User: How does this 68-residue minibinder sit on its target, an HTH MarR-type domain-containing protein from Alphaproteobacteria?

Target: MDQDIEIKSVLPDFELDAFLPYVLAEAAQKLSRDLAAIYRDCGLSTPQWRVMVHLFYSGQVSVRDIERRVSMEKSKVSRAAARLETAGLVEKRADPADGRLVALSLTDQGRALMARLLPRALEYQRQLEGLLGPDLNGFRHALTRLLNSEKTA

Starting design: GELSPEAKDDLEFISEMYAENERRHAEFLEEAEREGYSPEEVAAGVEYYRRYSRFYLESMEIILRAAQ

Predicted starting complex, target first:
């Protein structure tokens, strides 16, 4: 027994409850469930909600543009848009600037639904801001740094 | 015209959020004076509350228009 160093004596402390990738994933799941409760009672799926939010803020946009901007799989975006059109909440038109493109926008019914739901979603956001209190700005800065971190080759 | 129960509930909710936002705005201005916030901090806070107020008013208008 010339070397009797246990590997544990050189390991840094590790706590799963403090390990950022795990804690952030759990927090994101909790917040997503809380937010989903606002729109799922109206029959909207998460992909449908995200498409509608984007259209509400952006107005008329091309299908291709939505696929770039919404952080979801392309097939989910396409299916959500089709279901929203069938439900009368979204409409398709030829893009007036480029007739080769299809543009999406909310119908009057879709705008009315979002006028009902988005204030509730934003109040949830404000409740989170209140919960974080003085930590809010630091938290936002930390998230931005994490999301903007560069890949290393 | 006469509003559905759903439209009345939505308008009541948004109206309460508007009133709460106005209270928070006033509290922010009192805090800003008491704590000596910079002009930049005051301007950012005022714009934050004004955006919410405009949004709540616009949302209520959309709901009222849709209730025809």
């Amino acid at each position: 027994m010339d070397q009797d160093i246990e590997i544990k004596s050189v390991l840094p402390d590790f706590e799963l409850d403090a390990f950022l990738p795990y804690v952030l994933a759990e927090a994101a799941q909790k917040l997503s469930r809380d937010l989903a409760a606002i729109y799922r009672d109206c029959g909207l799926s998460t992909p449908q909600w995200r498409v509608m939010v984007h259209l509400f803020y952006s107005g008329q946009v091309s299908v291709r543009d939505i696929e770039r901007r919404v952080s979801m799989e392309k097939s989910k975006v396409s299916r959500a848009a089709a279901r929203l059109e069938t439900a009368g909440l979204v409409e398709k038109r030829a893009d007036p600037a480029d007739g080769r493109l299809v543009a999406l926008s909310l119908t009057d019914q879709g705008r009315a639904l979002m006028a009902r739901l988005l204030p509730r979603a934003l109040e949830y956001q404000r409740q989170l801001e209140g919960l974080l209190g003085p930590d809010l700005n630091g938290f936002r800065h930390a998230l931005t740094r994490l999301l903007n971190s560069e890949k290393t080759a | 015209g006469e509003l559905s129960p759903e439209a009345k509930d939505d308008l009541e909710f948004i109206s309460e959020m508007y009133a709460e936002n106005e209270r928070r705005h006033a509290e922010f201005l009192e805090e800003a004076e008491r704590e000596g916030y910079s002009p930049e901090e005051v301007a950012a806070g005022v714009e934050y509350y004004r955006r919410y107020s405009r949004f709540y008013l616009e949302s209520m208008e959309i709901i009222l228009r849709a209730a025809q």

Reply: Two binder helices lie against a helical surface made of target F56 and residues between R111 and E129. The first helix runs past target R116, P119, R120 and E123. The second covers target F56, A115, L118, P119 and L122, and both reach target R126. All structures and binding effects here are model predictions, so experiments might show something different.

User: Binder Y56 packs on target P119 and hydrogen-bonds to R126. In what direction, if any, would Y56I move binding?

Reply: Downward, in the prediction. Isoleucine makes no steady contact, and binder Y48 loses its hydrogen bond to target R126, although binder M17 gains packing on P119. The position probably needs tyrosine's reach and hydroxyl.

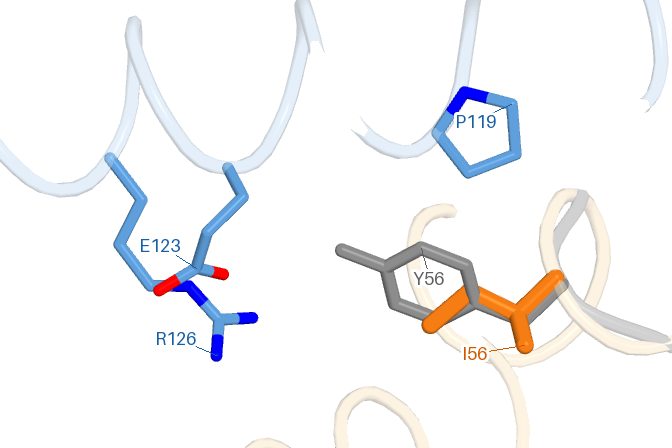
Y56I near target P119, E123 and R126, with the old side chain gray, the new one orange and target residues blue. Throughout, dashed lines are the polar contacts of just the one model drawn; the text counts only contacts that most of the models share.

User: Binder I63 rests on target A115 and R116. Imagine a version differing only by I63V. How would its affinity compare?

Reply: Predicted affinity is lower. Valine touches the same residues, but binder Y48 and Y56 lose their hydrogen bonds to target R126. The shorter side chain may let the helix settle differently.

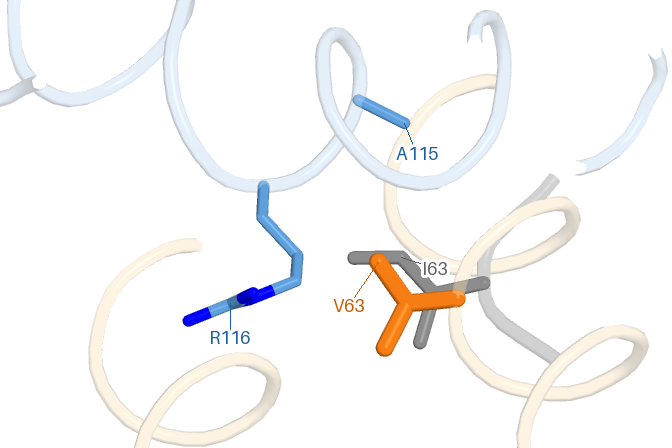
I63V beside target A115 and R116.

User: Binder F13 lies against target P119, R120 and E123. Does F13Y show enhanced affinity?

Reply: Yes, predicted affinity is enhanced, and this design becomes the baseline. Tyrosine packs only on target R120, so extra contact isn't the explanation. A hydroxyl may suit these charged surroundings better than a bare ring.

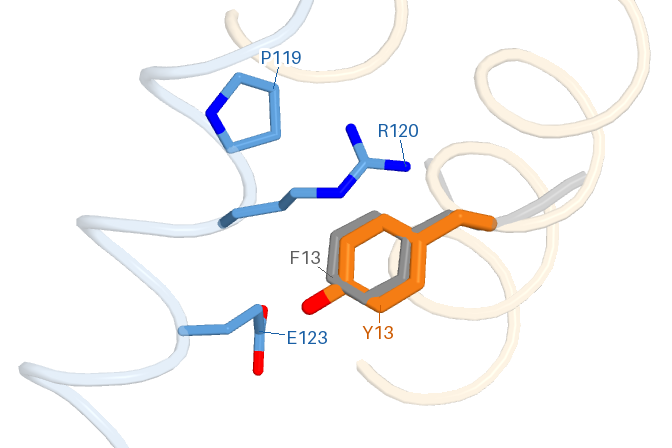
F13Y with target P119, R120 and E123.

User: Binder E58 has no steady target contact. Would ordering E58L give me a better binder?

Reply: No, expect an equivalent one, so E58 stays. Leucine doesn't engage the target either, which probably leaves its hydrophobic surface with nothing to contribute.

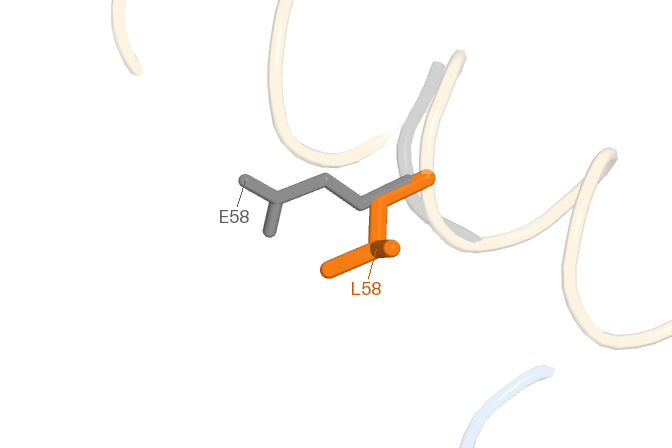
E58L, with no target residue close enough to draw.

User: Binder R24 sits close to target R126, another positive charge. In which direction does R24A push binding?

Reply: Sharply downward, as modelled. The design no longer has a reliable placement on the target. Removing a like charge ought to relieve repulsion, so the contacts don't explain this loss.

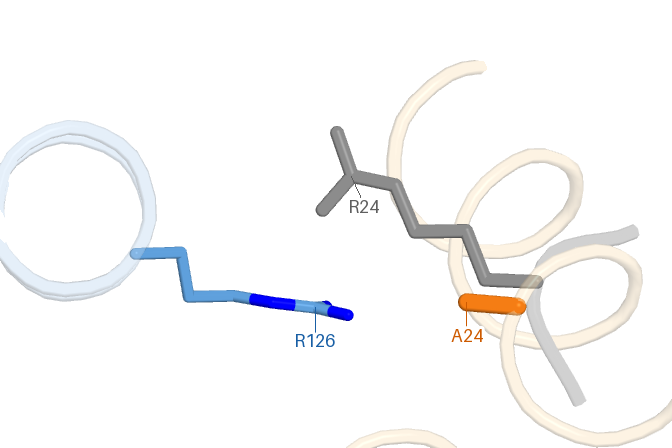
R24A near target R126.

User: Binder D10 starts out packed on target R116, with salt bridges to R116 and R120. Does D10K improve binding?

Reply: No, predicted binding is far worse, and no dependable pose emerges. Lysine puts a positive charge beside two arginines, likely turning attraction into repulsion.

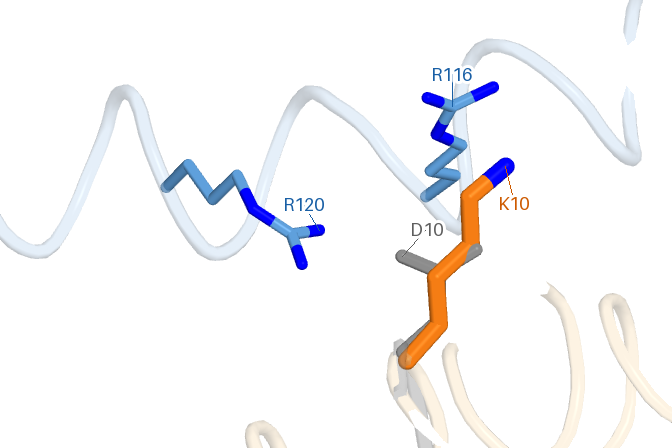
D10K laid onto the earlier design's pose, with target R116 and R120.

User: Back to binder I63, on target A115 and R116. Which way, if any, would I63T move binding?

Reply: The prediction drops steeply. Threonine only grazes target A115, and binder Y56 loses a hydrogen bond it makes to E123 in the baseline. Binder R24 gains a salt bridge to E123 and packing on R126, without rescuing the design. Taken with valine, this suggests that both size and hydrophobicity matter here.

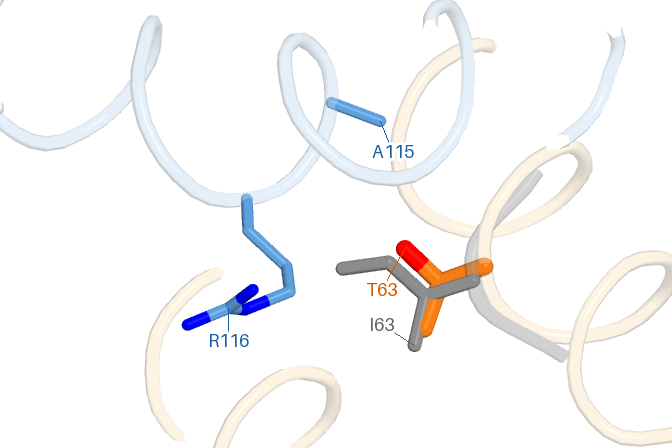
I63T beside target A115 and R116.

User: Binder S59 packs on target A115. With only S59G changed, how would affinity compare?

Reply: Computed affinity is lower. Glycine hardly reaches target A115, and the bond from binder Y56 to E123 goes. Binder Y13 gains target P119, and binder R24 again engages E123 and R126. Glycine probably leaves a gap, and it also tends to destabilize helices.

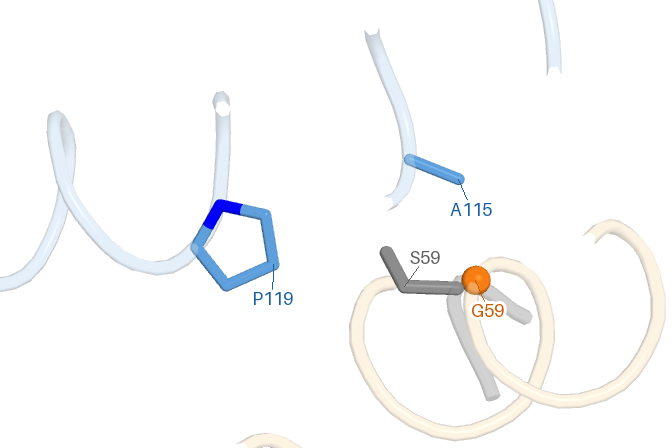
S59G with target A115 and P119.

User: Binder R24 still neighbors target R126. Does R24H enhance affinity over the baseline?

Reply: No, predicted affinity is diminished, though less than with alanine. Histidine has no steady target contact. Arginine's reach to target E123 in some other designs hints that its length and charge are useful, but the baseline's contacts don't establish that.

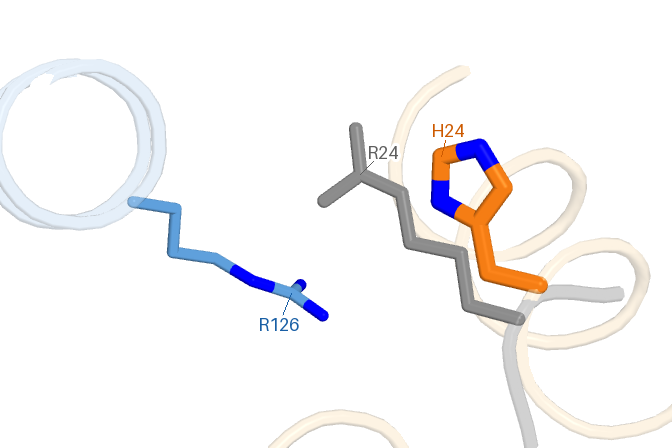
R24H near target R126.

User: Binder I14 packs against target P119. Would I14E give me a better binder?

Reply: No, the prediction is a much worse one, with no trustworthy pose. Pressing a carboxylate against proline's nonpolar ring probably strips water from the charge while sacrificing hydrophobic packing.

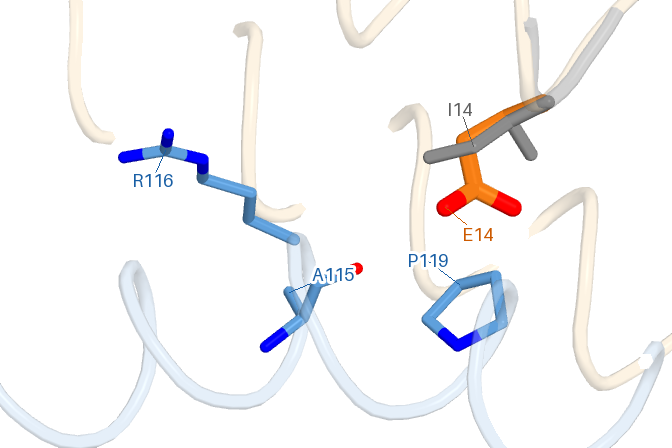
I14E laid onto the earlier design's pose, with target A115, R116 and P119.

User: In the baseline, binder I62 touches target F56, R111, A112 and A115. Where does I62V push binding?

Reply: Downward, according to the model. Valine keeps only target A115. Isoleucine's extra carbon seems necessary to span this patch.

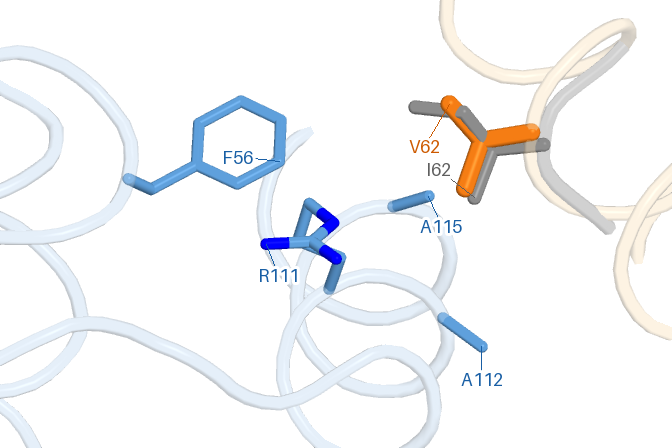
I62V among target F56, R111, A112 and A115.

User: Binder Y13 leans on target R120. Does Y13S improve binding?

Reply: No, it's roughly neutral in the prediction, and Y13 stays. Serine makes no steady contact, while binder M17 picks up target P119. The ring appears dispensable, and tyrosine's advantage over phenylalanine may lie in the polarity it shares with serine.

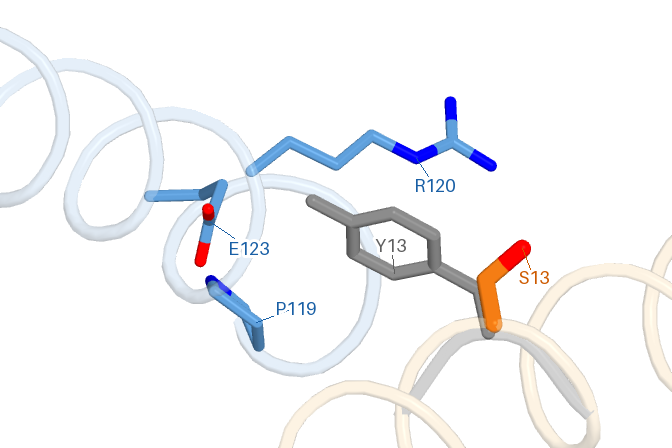
Y13S with target P119, R120 and E123.

User: Binder Y48 hydrogen-bonds to target R126 and E129, and packs on R126. How would Y48W move binding, if at all?

Reply: Far downward, in the prediction, leaving the binder's placement uncertain. Tryptophan is bulkier and lacks the hydroxyl, which can both donate and accept hydrogen bonds. It probably cannot serve the arginine and glutamate together.

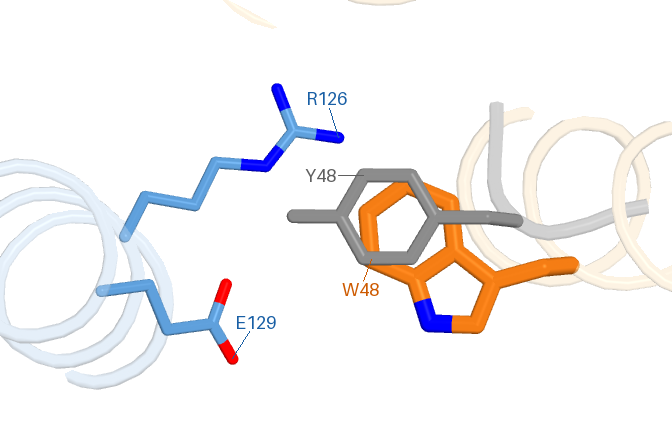
Y48W beside target R126 and E129.

User: Binder N21 also hydrogen-bonds to target R126. Picture the baseline with N21Q alone. How would affinity compare?

Reply: Expected affinity is lower. Glutamine keeps the bond, but binder Y48 and Y56 lose theirs to target R126, while binder R24 packs on R126 and forms a salt bridge with E123. The longer amide may shift the arginine away from the tyrosines.

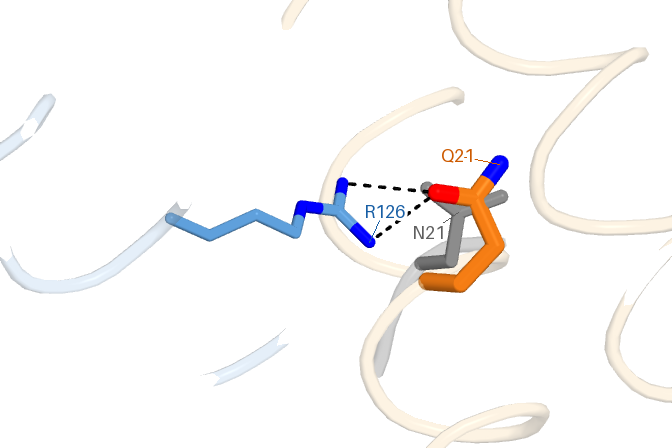
N21Q beside target R126.

User: Binder F55 covers target F56, L118, P119 and L122. Is affinity enhanced with F55L?

Reply: Yes, the model has it enhanced, so L55 joins Y13 in the baseline. Leucine packs only on target L118, and binder Y56 loses its bond to E123. Those contacts don't account for the gain, though a smaller hydrophobic side chain might seat more comfortably.

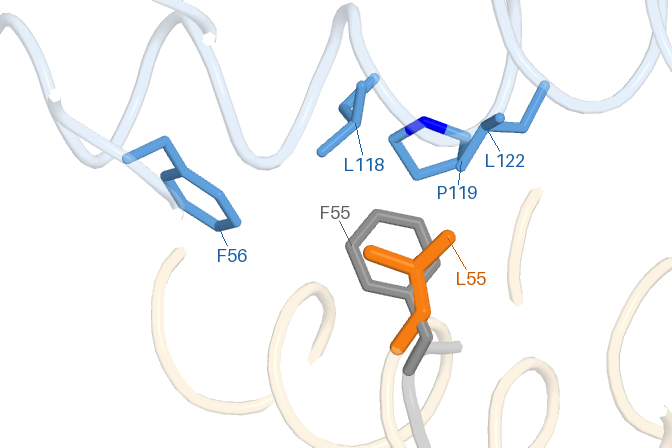
F55L among target F56, L118, P119 and L122.

User: Binder D10 now packs on target R116 and forms a salt bridge with R120. Would ordering D10R get me a better binder?

Reply: No, expect a far worse one, without a convincing pose. As with lysine, the likely cause is a lost salt bridge compounded by repulsion from the target's arginines.

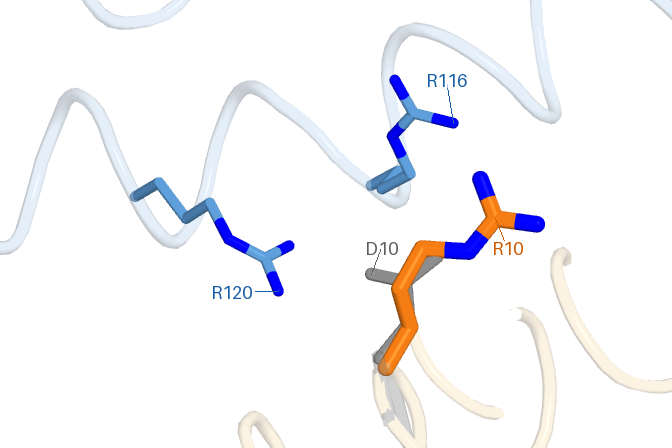
D10R laid onto the earlier design's pose, with target R116 and R120.

User: Binder D9 just brushes target R120. In which direction does D9N push binding?

Reply: Nowhere; predicted binding stays about the same, and D9 is kept. Asparagine brushes target R120 just as lightly. This charge is probably too peripheral to matter much.

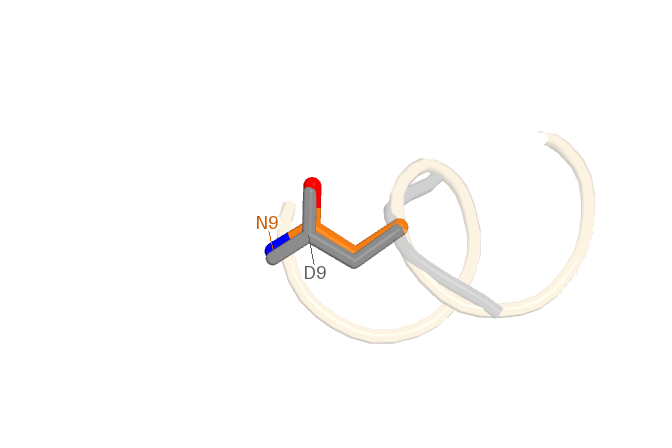
D9N, with no target residue near enough to draw.

User: Binder I62 still spans target F56, R111, A112 and A115. Does I62Y improve binding?

Reply: No, it makes modelled binding much worse. Tyrosine keeps target R111 and A115 but loses F56 and A112. Elsewhere, binder L55 gains target L122, binder Y56 bonds to E123, and binder S59 bonds to the A115 backbone, yet these don't compensate. With valine apparently too short, tyrosine looks too bulky or polar.

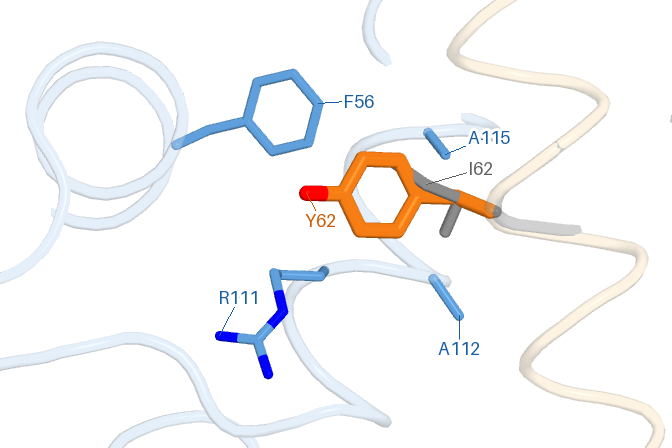
I62Y among target F56, R111, A112 and A115.

User: Binder M17 packs on target E123. In what direction, if any, would M17R move binding?

Reply: Upward, in the prediction, and the substitution is kept. Arginine preserves the packing and adds a salt bridge to target E123, while binder Y13 gains P119. Pairing the glutamate with a long, positive side chain probably explains the improvement.

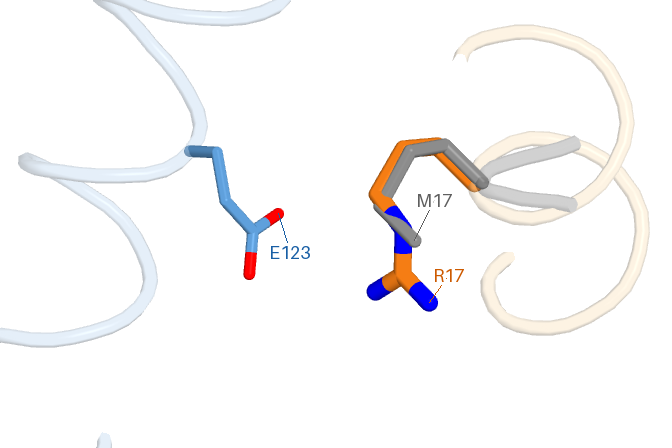
M17R beside target E123.

User: Which design comes out best overall?

Reply: The one carrying F13Y+M17R+F55L. It is predicted to bind far better than the start, and its interface is modelled with confidence.

Final design: GELSPEAKDDLEYISERYAENERRHAEFLEEAEREGYSPEEVAAGVEYYRRYSRLYLESMEIILRAAQ

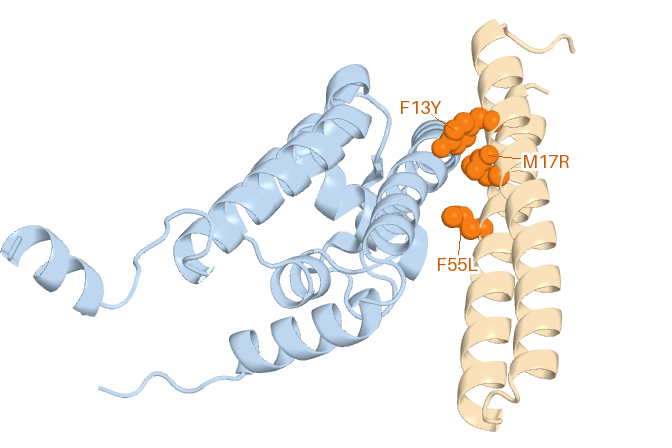
The whole final complex, with the target pale blue, the binder pale orange and side chains that differ from the start as orange spheres.

User: What does this target want from a binder?

Reply: The predictions favor matching its charges, with aspartate at binder position 10 facing target R116 and R120, and arginine at 17 facing E123. Around target R126, they favor a hydrogen-bond network from binder N21, Y48 and Y56, with Y48 also reaching E129. Binder R24 is worth keeping despite the like charge nearby.

For packing, they favor medium-sized aliphatic side chains: binder I14 on target P119, L55 by L118 and L122, and I62 and I63 around A115, where binder S59 also fits. Position 13 does comparably with tyrosine or serine, and the substitutions tried at 9 and 58 make little difference.

They argue against positive charge at binder position 10, an acid at 14, glycine at 59, smaller side chains at 24, 62 or 63, a bulky ring at 62, and reshaping the residues that hydrogen-bond to target R126.